Side-chain swaps in an antibody against a Clostridium botulinum protein

The target was an HTH crp-type domain-containing protein from Clostridium botulinum: MYKRQGIYIVELNNVKKSILIDAKFILSYKLNSSEVGFIYYIVFKYYTSNLNDWIIIKFDEVSEDLGVTKGTISKWLKKLEQKNILIHEDFRSTLWKFNNNIEIYEISSR

The starting binder was an antibody Fv: VH: DVHLQESGPGLVKPSQSLSLTCYVTGYPISRRLIGTWIRQFPGNKLEWMGYIGSLGYTNYNPSLKNRISITRDTSKNQFFLKLNSVTAEDTASYYCAANLVGSKTGFQYWGQGTTLTVSS VL: QIVLTQSPAIMSASPGEKVTLTCSASSTVDDSYFYWYQQKPGSSPKLWIYSASNLASGVPARFSGSGSGTSYSLTISSLEAEDGASYFCHQYHLQLETFGGGTKLEIK

Structure prediction before any mutation:
């Protein structure tokens, strides 16, 4: 059963994972399509069991995966920080995490 | 106060690896210290090599990516540089430097540097 | 990556003179992540100015920093003999850091 607002990681029969980004979450944070796609990428790539931990975002790797410039990645990250969705450890750091108020749920369908 | 000091072999033969140690006193490297390696070539040009963060994650200069490894030992309060397949172009003075997480001051702490010569 | 260019490589001036050192960037730099270091012969670099205009602890008030975008400068309002050193600019951009080639300031 899904809550009404947030990001959902759905495991189907322990084989596949899907990511659902709730429409009310998108509207509440005023996310554009690029920001939604980038959040999807982050959650998909770093779908460990502890989503409140620091994640490593290296601009070289993301640029290769998504075919975008490092400047674009930096702009997306700054926007998500300004919206209080992500926290950056330090300006030199490759470590980011979701802000504690961001609701991320793991749901298993059996 | 945070103090840094480098230690290393001084001379390395081509194609071998260099290994340097940064000894840190006055602050636990596991707390909020970001440890950085910087080298200075003959002719005084400075190059950022990479860093190891307070949680143990690294980031490297792409020009060194396949040759560099930065590690740490929190029990000894030390972090390390390893550079593989060295050539004469790696002859430089090597510095460890640091800043604290949240500080906007750049590299606030520096060791004295240690010179490394790559020669047959 | 951003190339920082410092010219001239060597500059001479007399005590009491106003001196301005320049650093040009190949593309726009965030002045919040722009720095100057002083290095005397035989010593390591020392943080001198951070965020383009803020003096590091212990730096004499005769020093100032300014600039934005691609053009930055360090100014010494009245040169002292102890100011003879090499000065390096430094910047952070997109998980990369670069230094300028330095300007050696010689006191006459």
């Amino acid at each position: 059963m899904y809550k009404r607002q947030g990001i959902y990681i759905v495991e189907l029969n322990n084989v596949k994972k899907s990511i659902l980004i709730d429409a009310k979450f998108i509207l509440s944070y005023k996310l554009n399509s690029s920001e939604v796609g980038f959040i999807y990428y982050i959650v998909f790539k770093y779908y460990t069991s502890n989503l409140n931990d620091w994640i490593i975002i290296k601009f070289d790797e993301v640029s290769e995966d998504l075919g975008v410039t490092k400047g674009t990645i930096s702009k997306w990250l700054k926007k998500l920080e300004q919206k209080n969705i992500l926290i950056h450890e330090d300006f030199r750091s490759t470590l980011w995490k979701f802000n504690n108020n961001i609701e991320i749920y793991e749901i298993s369908s059996r | 106060d945070v103090h840094l000091q480098e230690s290393g072999p001084g001379l390395v033969k081509p194609s071998q690896s260099l290994s340097l140690t940064c000894y840190v006193t006055g602050y636990p490297i596991s707390r909020r210290l970001i440890g950085t390696w910087i080298r200075q070539f003959p002719g005084n040009k400075l190059e950022w090599m990479g860093y190891i963060g307070s949680l143990g994650y690294t980031n490297y200069n792409p020009s060194l990516k396949n040759r560099i490894s930065i590690t740490r030992d929190t029990s000894k309060n030390q972090f390390f540089l390893k550079l593989n397949s060295v050539t004469a172009e790696d002859t430089a003075s090597y510095y460890c430097a640091a800043n604290l997480v949240g500080s906007k001051t750049g590299f606030q702490y520096w060791g004295q540097g240690t010179t490394l010569t790559v020669s047959s | 990556q951003i190339v920082l260019t410092q010219s001239p490589a060597i500059m001479s001036a007399s005590p009491g003179e106003k001196v301005t050192l320049t650093c040009s960037a190949s593309s726009t730099v965030d002045d919040s992540y722009f720095y100057w270091y002083q290095q005397k012969p035989g010593s390591s670099p020392k943080l001198w100015i951070y965020s383009a205009s803020n003096l590091a602890s212990g730096v004499p008030a005769r020093f100032s920093g300014s600039g934005s975008g691609t053009s930055y400068s360090l100014t010494i309002s009245s040169l002292e003999a102890e100011d003879g050193a090499s000065y390096f600019c430094h910047q952070y951009h997109l998980q990369l850091e670069t230094f300028g080639g330095g300007t050696k300031l010689e006191i006459k």

Binder residues carry the prefix H: for the heavy chain or L: for the light chain, and target residues carry none. Numbering is sequential along each chain. All structures and binding outcomes described here were predicted by computation, and none was measured.

The site centered on a target loop running from E89 to T94. In the starting design, H:F107, L:Y92 and L:E97 surrounded R92, while H:Y51 hydrogen-bonded to the loop's backbone. The heavy chain also covered W54, I56 and L95, and the light chain reached the helical residues F59, K70 and G71.

The first design combined H:Y57→R in CDR-H2 with H:G106→Y in CDR-H3. With these in place, it was predicted to bind worse than the start. The arginine lay against I56 and L95, as the old tyrosine had. H:Y106 added packing with F91 and R92 and a hydrogen bond to R92, but L:E97 lost its own packing there. The added ring may have disturbed the arrangement around R92.

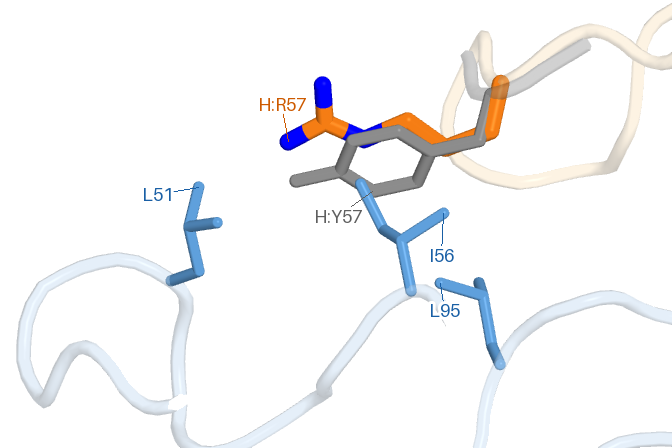
H:Y57→R is shown near I56 and L95, with the old side chain gray, the new one orange and target residues blue. Dashes in these pictures mark polar contacts in a single prediction; only those that persist from model to model count as bonds in the text.

H:N59→S and L:Y92→H were evaluated next, and the predicted effect on binding was unfavorable. The shorter serine gave up most of the asparagine's contact with T94. In CDR-L3, histidine kept the tyrosine's hydrogen bond to the F91 backbone and its packing with F91 and R92. The visible loss was thus at T94, although the smaller ring could also have mattered.

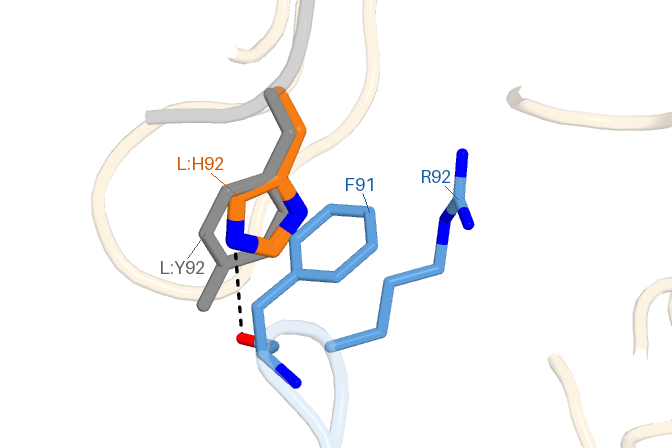
L:Y92→H is shown with F91 and R92.

For the design carrying H:T58→S and H:F107→G, modelled association was disfavored relative to the start. Threonine and serine both merely grazed the target. Glycine, however, removed a CDR-H3 ring that had rested against R92. Aromatic faces suit arginine's flat, charged end, so this was the likelier cost, even though H:N99 gained a hydrogen bond to R92.

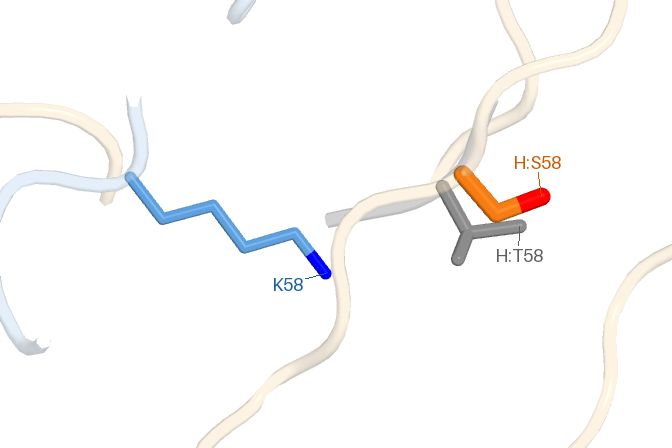
H:T58→S is shown beside K58.

After H:G106→E and L:E97→K, computed binding fell far below that of the start. The variant could not be placed reliably on the target, so its contacts were unknown. L:E97 had formed a salt bridge with R92, and lysine presumably replaced that attraction with repulsion.

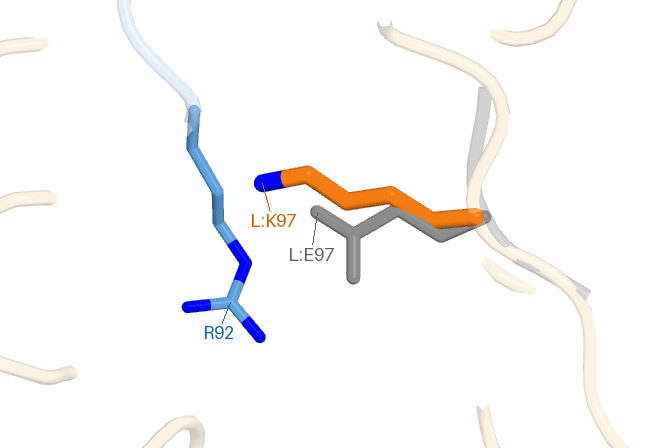
L:E97→K is shown near R92, with the variant laid onto the earlier design's pose.

The variant with H:Y57→D and L:S32→L was predicted to be a stronger binder than the start. Aspartate preserved the packing against I56 and L95 and added a hydrogen bond to T94. Nearby, H:Y51 gained a hydrogen bond to T94, and H:N99 one to R92. Neither residue at L:32, in CDR-L1, held a steady contact, which suggested that the aspartate mattered more. Both swaps were carried forward.

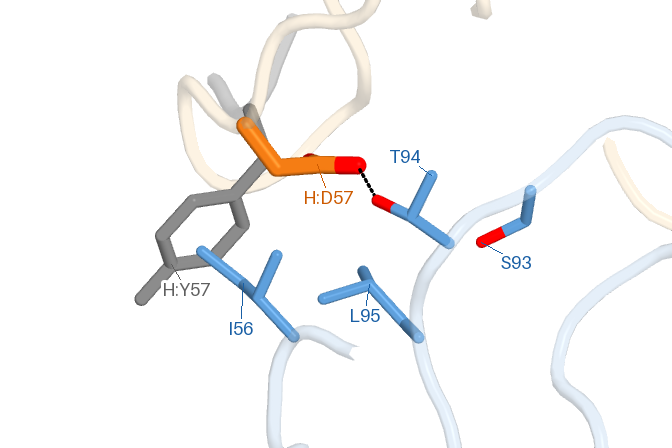
H:Y57→D is shown with I56, S93, T94 and L95.

H:N99→A and L:L96→E probably left the binder holding the target more tightly, according to the model. The CDR-L3 leucine had made no lasting contact, whereas glutamate formed a salt bridge with K70. Alanine in CDR-H3 surrendered the hydrogen bond to R92. Elsewhere, H:I34 shifted from D90 to R92, H:T58 bonded to K58 and H:K65 paired with D60, while H:Y51 lost its recent bond to T94. The new charge pairs plausibly outweighed the losses, and this became the best design so far.

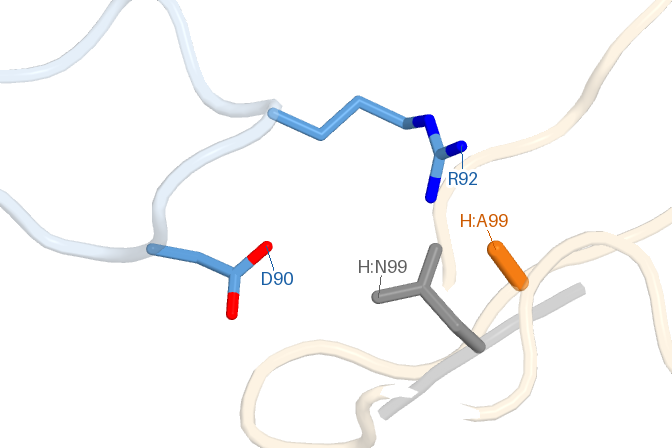
H:N99→A is shown with D90 and R92.

With H:S54→E and L:L94→W in place, the binder was expected to bind worse than the best design so far. The CDR-H2 serine had hydrogen-bonded to E89, and glutamate instead put a negative charge beside that acid. Tryptophan kept the leucine's contacts with F59, K70 and G71 and added a hydrogen bond to S74. Repulsion at E89 was the simplest explanation, though the larger side chain may have contributed.

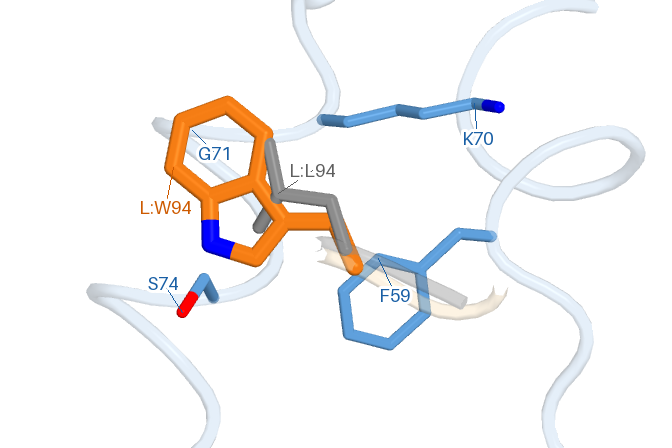
L:L94→W is shown with F59, K70, G71 and S74.

H:I34→Y and H:S54→W were evaluated together, and the prediction was favorable. In CDR-H1, isoleucine had only leaned on R92. Tyrosine packed against R92 and S93 and hydrogen-bonded to D90 and the S93 backbone. Tryptophan retained the serine's bond to E89 while covering E89 and L95. Each offered a broad ring with a hydrogen-bond donor, which seemed to suit this partly acidic loop. Both joined the best design so far.

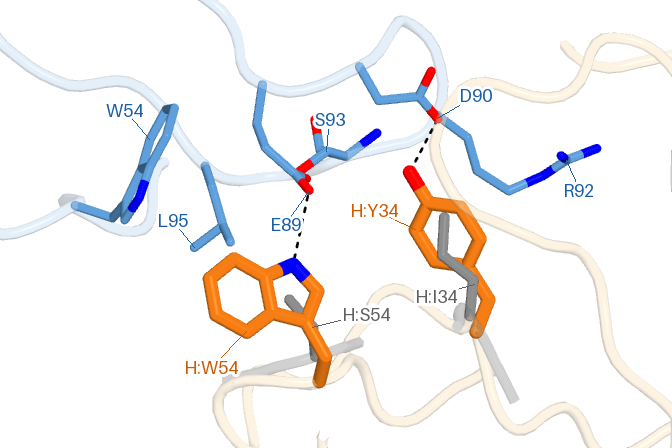
H:I34→Y and H:S54→W are shown with E89, D90, R92, S93 and L95.

For the binder carrying H:A99→D and H:V101→R, predicted association was weaker than for the best design so far. Aspartate formed a salt bridge with R92, and arginine kept the valine's contact with D90 while pairing with E89. Yet H:Y51 lost its packing on R92, H:W54 its packing on L95, and H:D57 its bond to T94. The new pairs apparently came at their neighbors' expense.

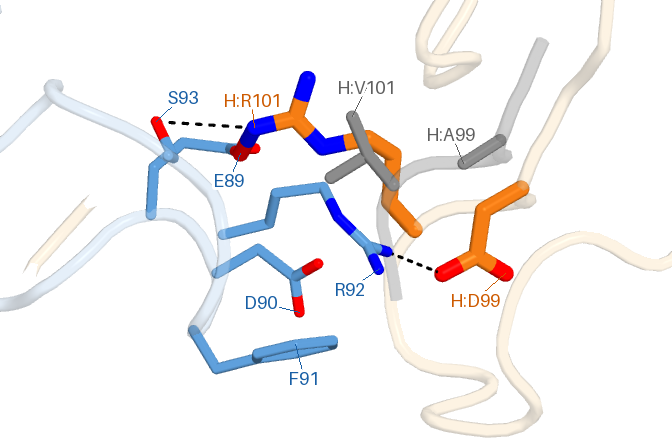
H:V101→R and H:A99→D are shown with the loop from E89 to S93.

After H:F107→L and L:Y92→L, modelled binding moved downward. H:L107 no longer held R92 as phenylalanine had. L:L92 still touched F91 and R92 but lacked the tyrosine's bond to the F91 backbone, and several heavy-chain hydrogen bonds also disappeared. Hydrophobic character alone seemed a poor substitute for these rings.

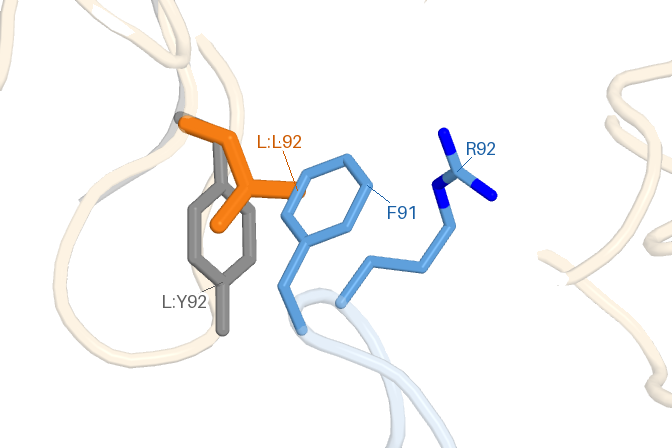
L:Y92→L is shown with F91 and R92.

The variant with H:V101→Y and L:Y92→P was a weaker predicted binder than the best design so far. H:Y101 spread across E89, D90 and S93, but H:W54 lost its bond to E89, perhaps through crowding. Proline kept contact with F91 while giving up both the backbone hydrogen bond and the packing against R92.

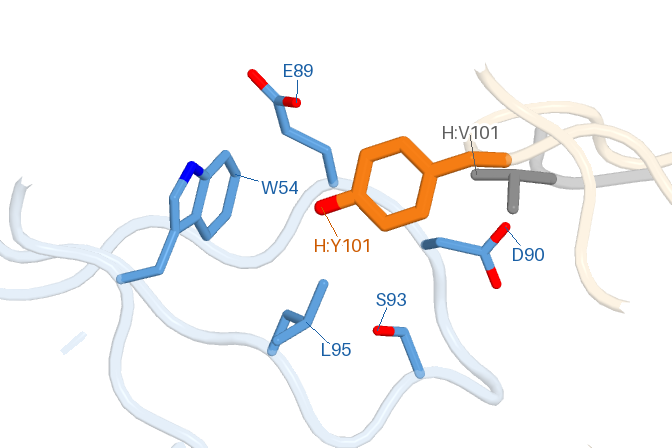
H:V101→Y is shown with E89, D90 and S93.

H:Y34→L and L:E96→Y were predicted to leave the binder less tightly bound. Leucine still lay against R92, but its side chain could not hydrogen-bond to D90 or S93. The uncharged L:Y96 lost the salt bridge with K70 and found no steady partner. Either loss could have accounted for the result.

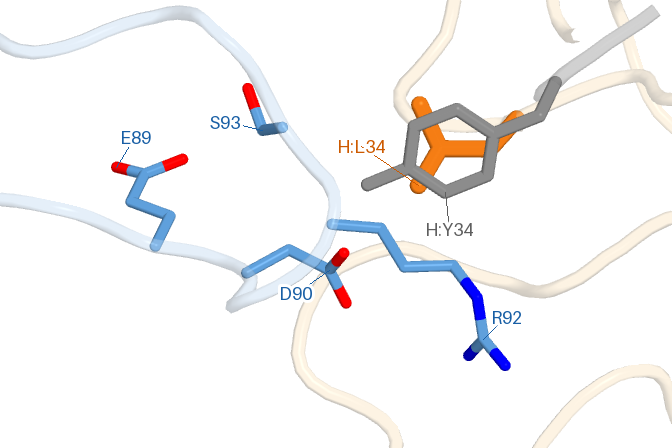
H:Y34→L is shown with D90, R92 and S93.

With L:L94→Y and L:E97→Q in place, the design bound worse in the model. Tyrosine kept the leucine's contacts and extended to S74. Glutamine, similar to glutamate in shape but neutral, lost hold of R92, and the hydrogen bonding of H:Y34 moved from D90 and S93 to E89. Like the earlier lysine, this pointed to a need for negative charge at L:97.

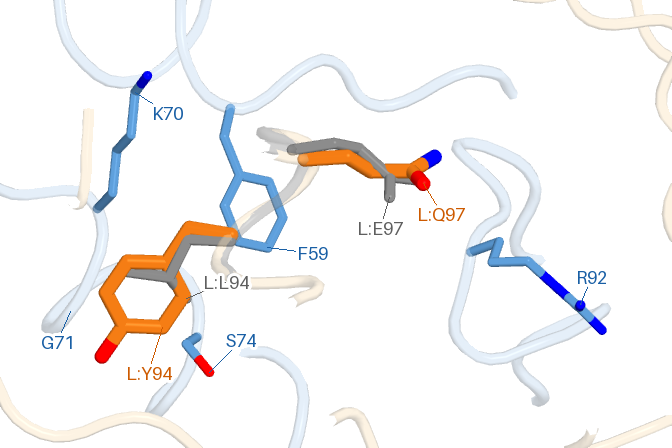
L:L94→Y and L:E97→Q are shown with F59, K70, G71, S74 and R92.

When H:G102→N and L:Q95→R were evaluated, the prediction was strongly unfavorable. The backbone of H:102 still bonded to D90. The CDR-L3 glutamine, however, had hydrogen-bonded to the backbone of I57 and F59, and arginine bonded instead to that of R92 and S93. H:Y51 lost its bond to T94, and H:T58 its bonds to K58. The longer side chain may have unsettled this whole network.

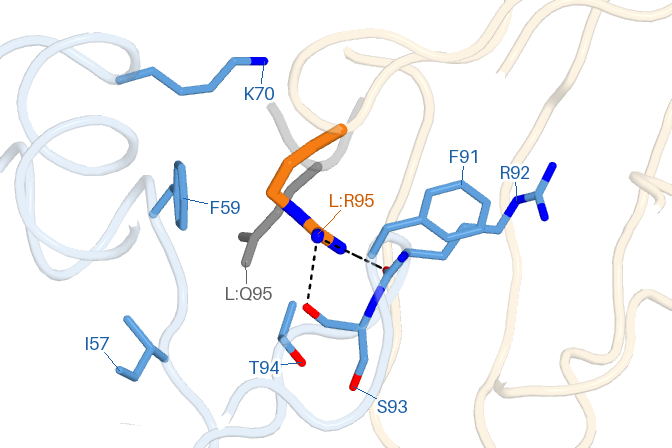
L:Q95→R is shown with I57, F59, R92 and S93.

For the design carrying H:G106→D and L:L94→I, computed association was heavily disfavored relative to the best design so far. Aspartate gained a salt bridge with R92, which also picked up bonds from the CDR-H3 backbone. Meanwhile H:Y34 lost its bond to S93, H:Y51 its packing on R92, and H:W54 its bond to E89. Isoleucine kept F59 and K70 but missed G71. Rearrangement around R92 was a possible cause, though the contacts did not clearly explain so large a drop.

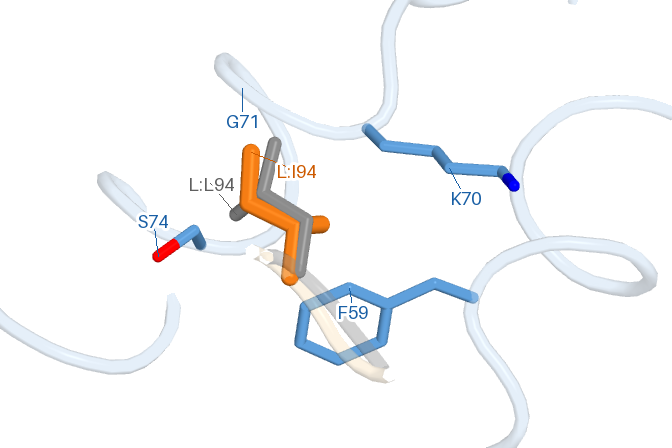
L:L94→I is shown with F59, K70, G71 and S74.

After H:Y34→I and H:N59→D, predicted binding declined. Isoleucine touched only D90, without the tyrosine's hydrogen bonds, and H:W54 slipped from E89 toward S93. Aspartate rested on T94 much as asparagine had, so the missing tyrosine seemed the likelier cause.

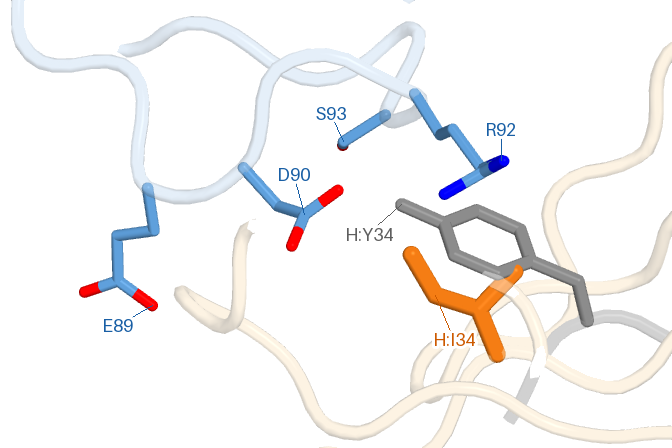
H:Y34→I is shown with E89, D90, R92 and S93.

The variant with H:A99→Q and L:Q95→V was predicted to be a far weaker binder than the best design so far. H:Q99 packed against R92 and hydrogen-bonded to it, while H:Y34 lost its hold on D90 and R92. Valine preserved the contact with F59 but had no amide to bond with the backbone of I57 and F59. Both replacements of L:Q95 had thus lost these bonds and accompanied large drops, although neither was tested alone.

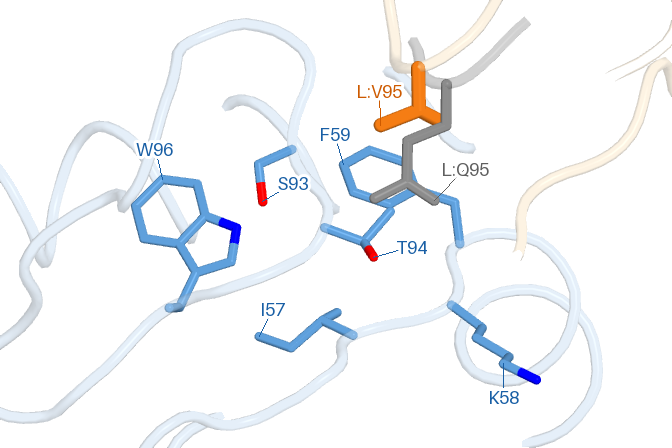
L:Q95→V is shown with I57, K58 and F59.

The best design overall carried H:I34→Y, H:S54→W, H:Y57→D, H:N99→A, L:S32→L and L:L96→E. Its interface was modelled with confidence, and it was predicted to bind far better than the start.

Its sequence was: VH: DVHLQESGPGLVKPSQSLSLTCYVTGYPISRRLYGTWIRQFPGNKLEWMGYIGWLGDTNYNPSLKNRISITRDTSKNQFFLKLNSVTAEDTASYYCAAALVGSKTGFQYWGQGTTLTVSS VL: QIVLTQSPAIMSASPGEKVTLTCSASSTVDDLYFYWYQQKPGSSPKLWIYSASNLASGVPARFSGSGSGTSYSLTISSLEAEDGASYFCHQYHLQEETFGGGTKLEIK

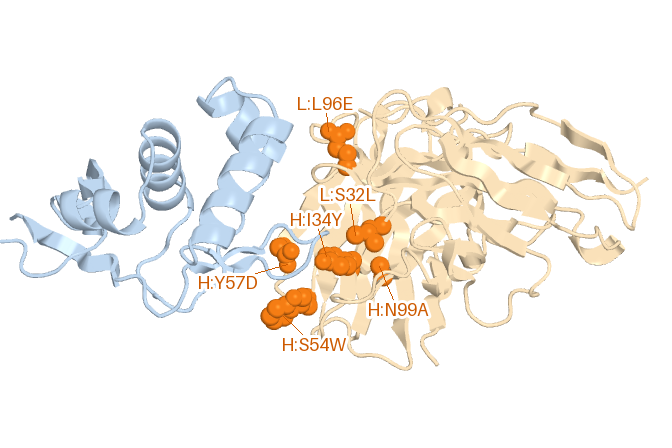
The final complex is shown with the target pale blue, the binder pale orange and the side chains that differ from the start as orange spheres.

Because the swaps came in pairs, the preferences at single positions remained inferences. Around F91 and R92, the predictions favored phenylalanine at H:107, tyrosine at L:92 and an acid at L:97. Along E89, D90 and S93, they favored aromatic hydrogen-bond donors at H:34 and H:54, alongside the backbone bonds of H:Y51. Beyond these, they favored aspartate at H:57 for T94, glutamine at L:95 for the backbone of I57 and F59, leucine at L:94 against the helices, and an acid at L:96 for K70.

The predictions disfavored like charges beside E89 or R92, the removal of the rings around R92, and the loss of the L:95 amide. They also favored keeping H:99, H:101 and H:106 small. Larger side chains there often made new contacts, even salt bridges, but those designs gave up established ones and fared worse.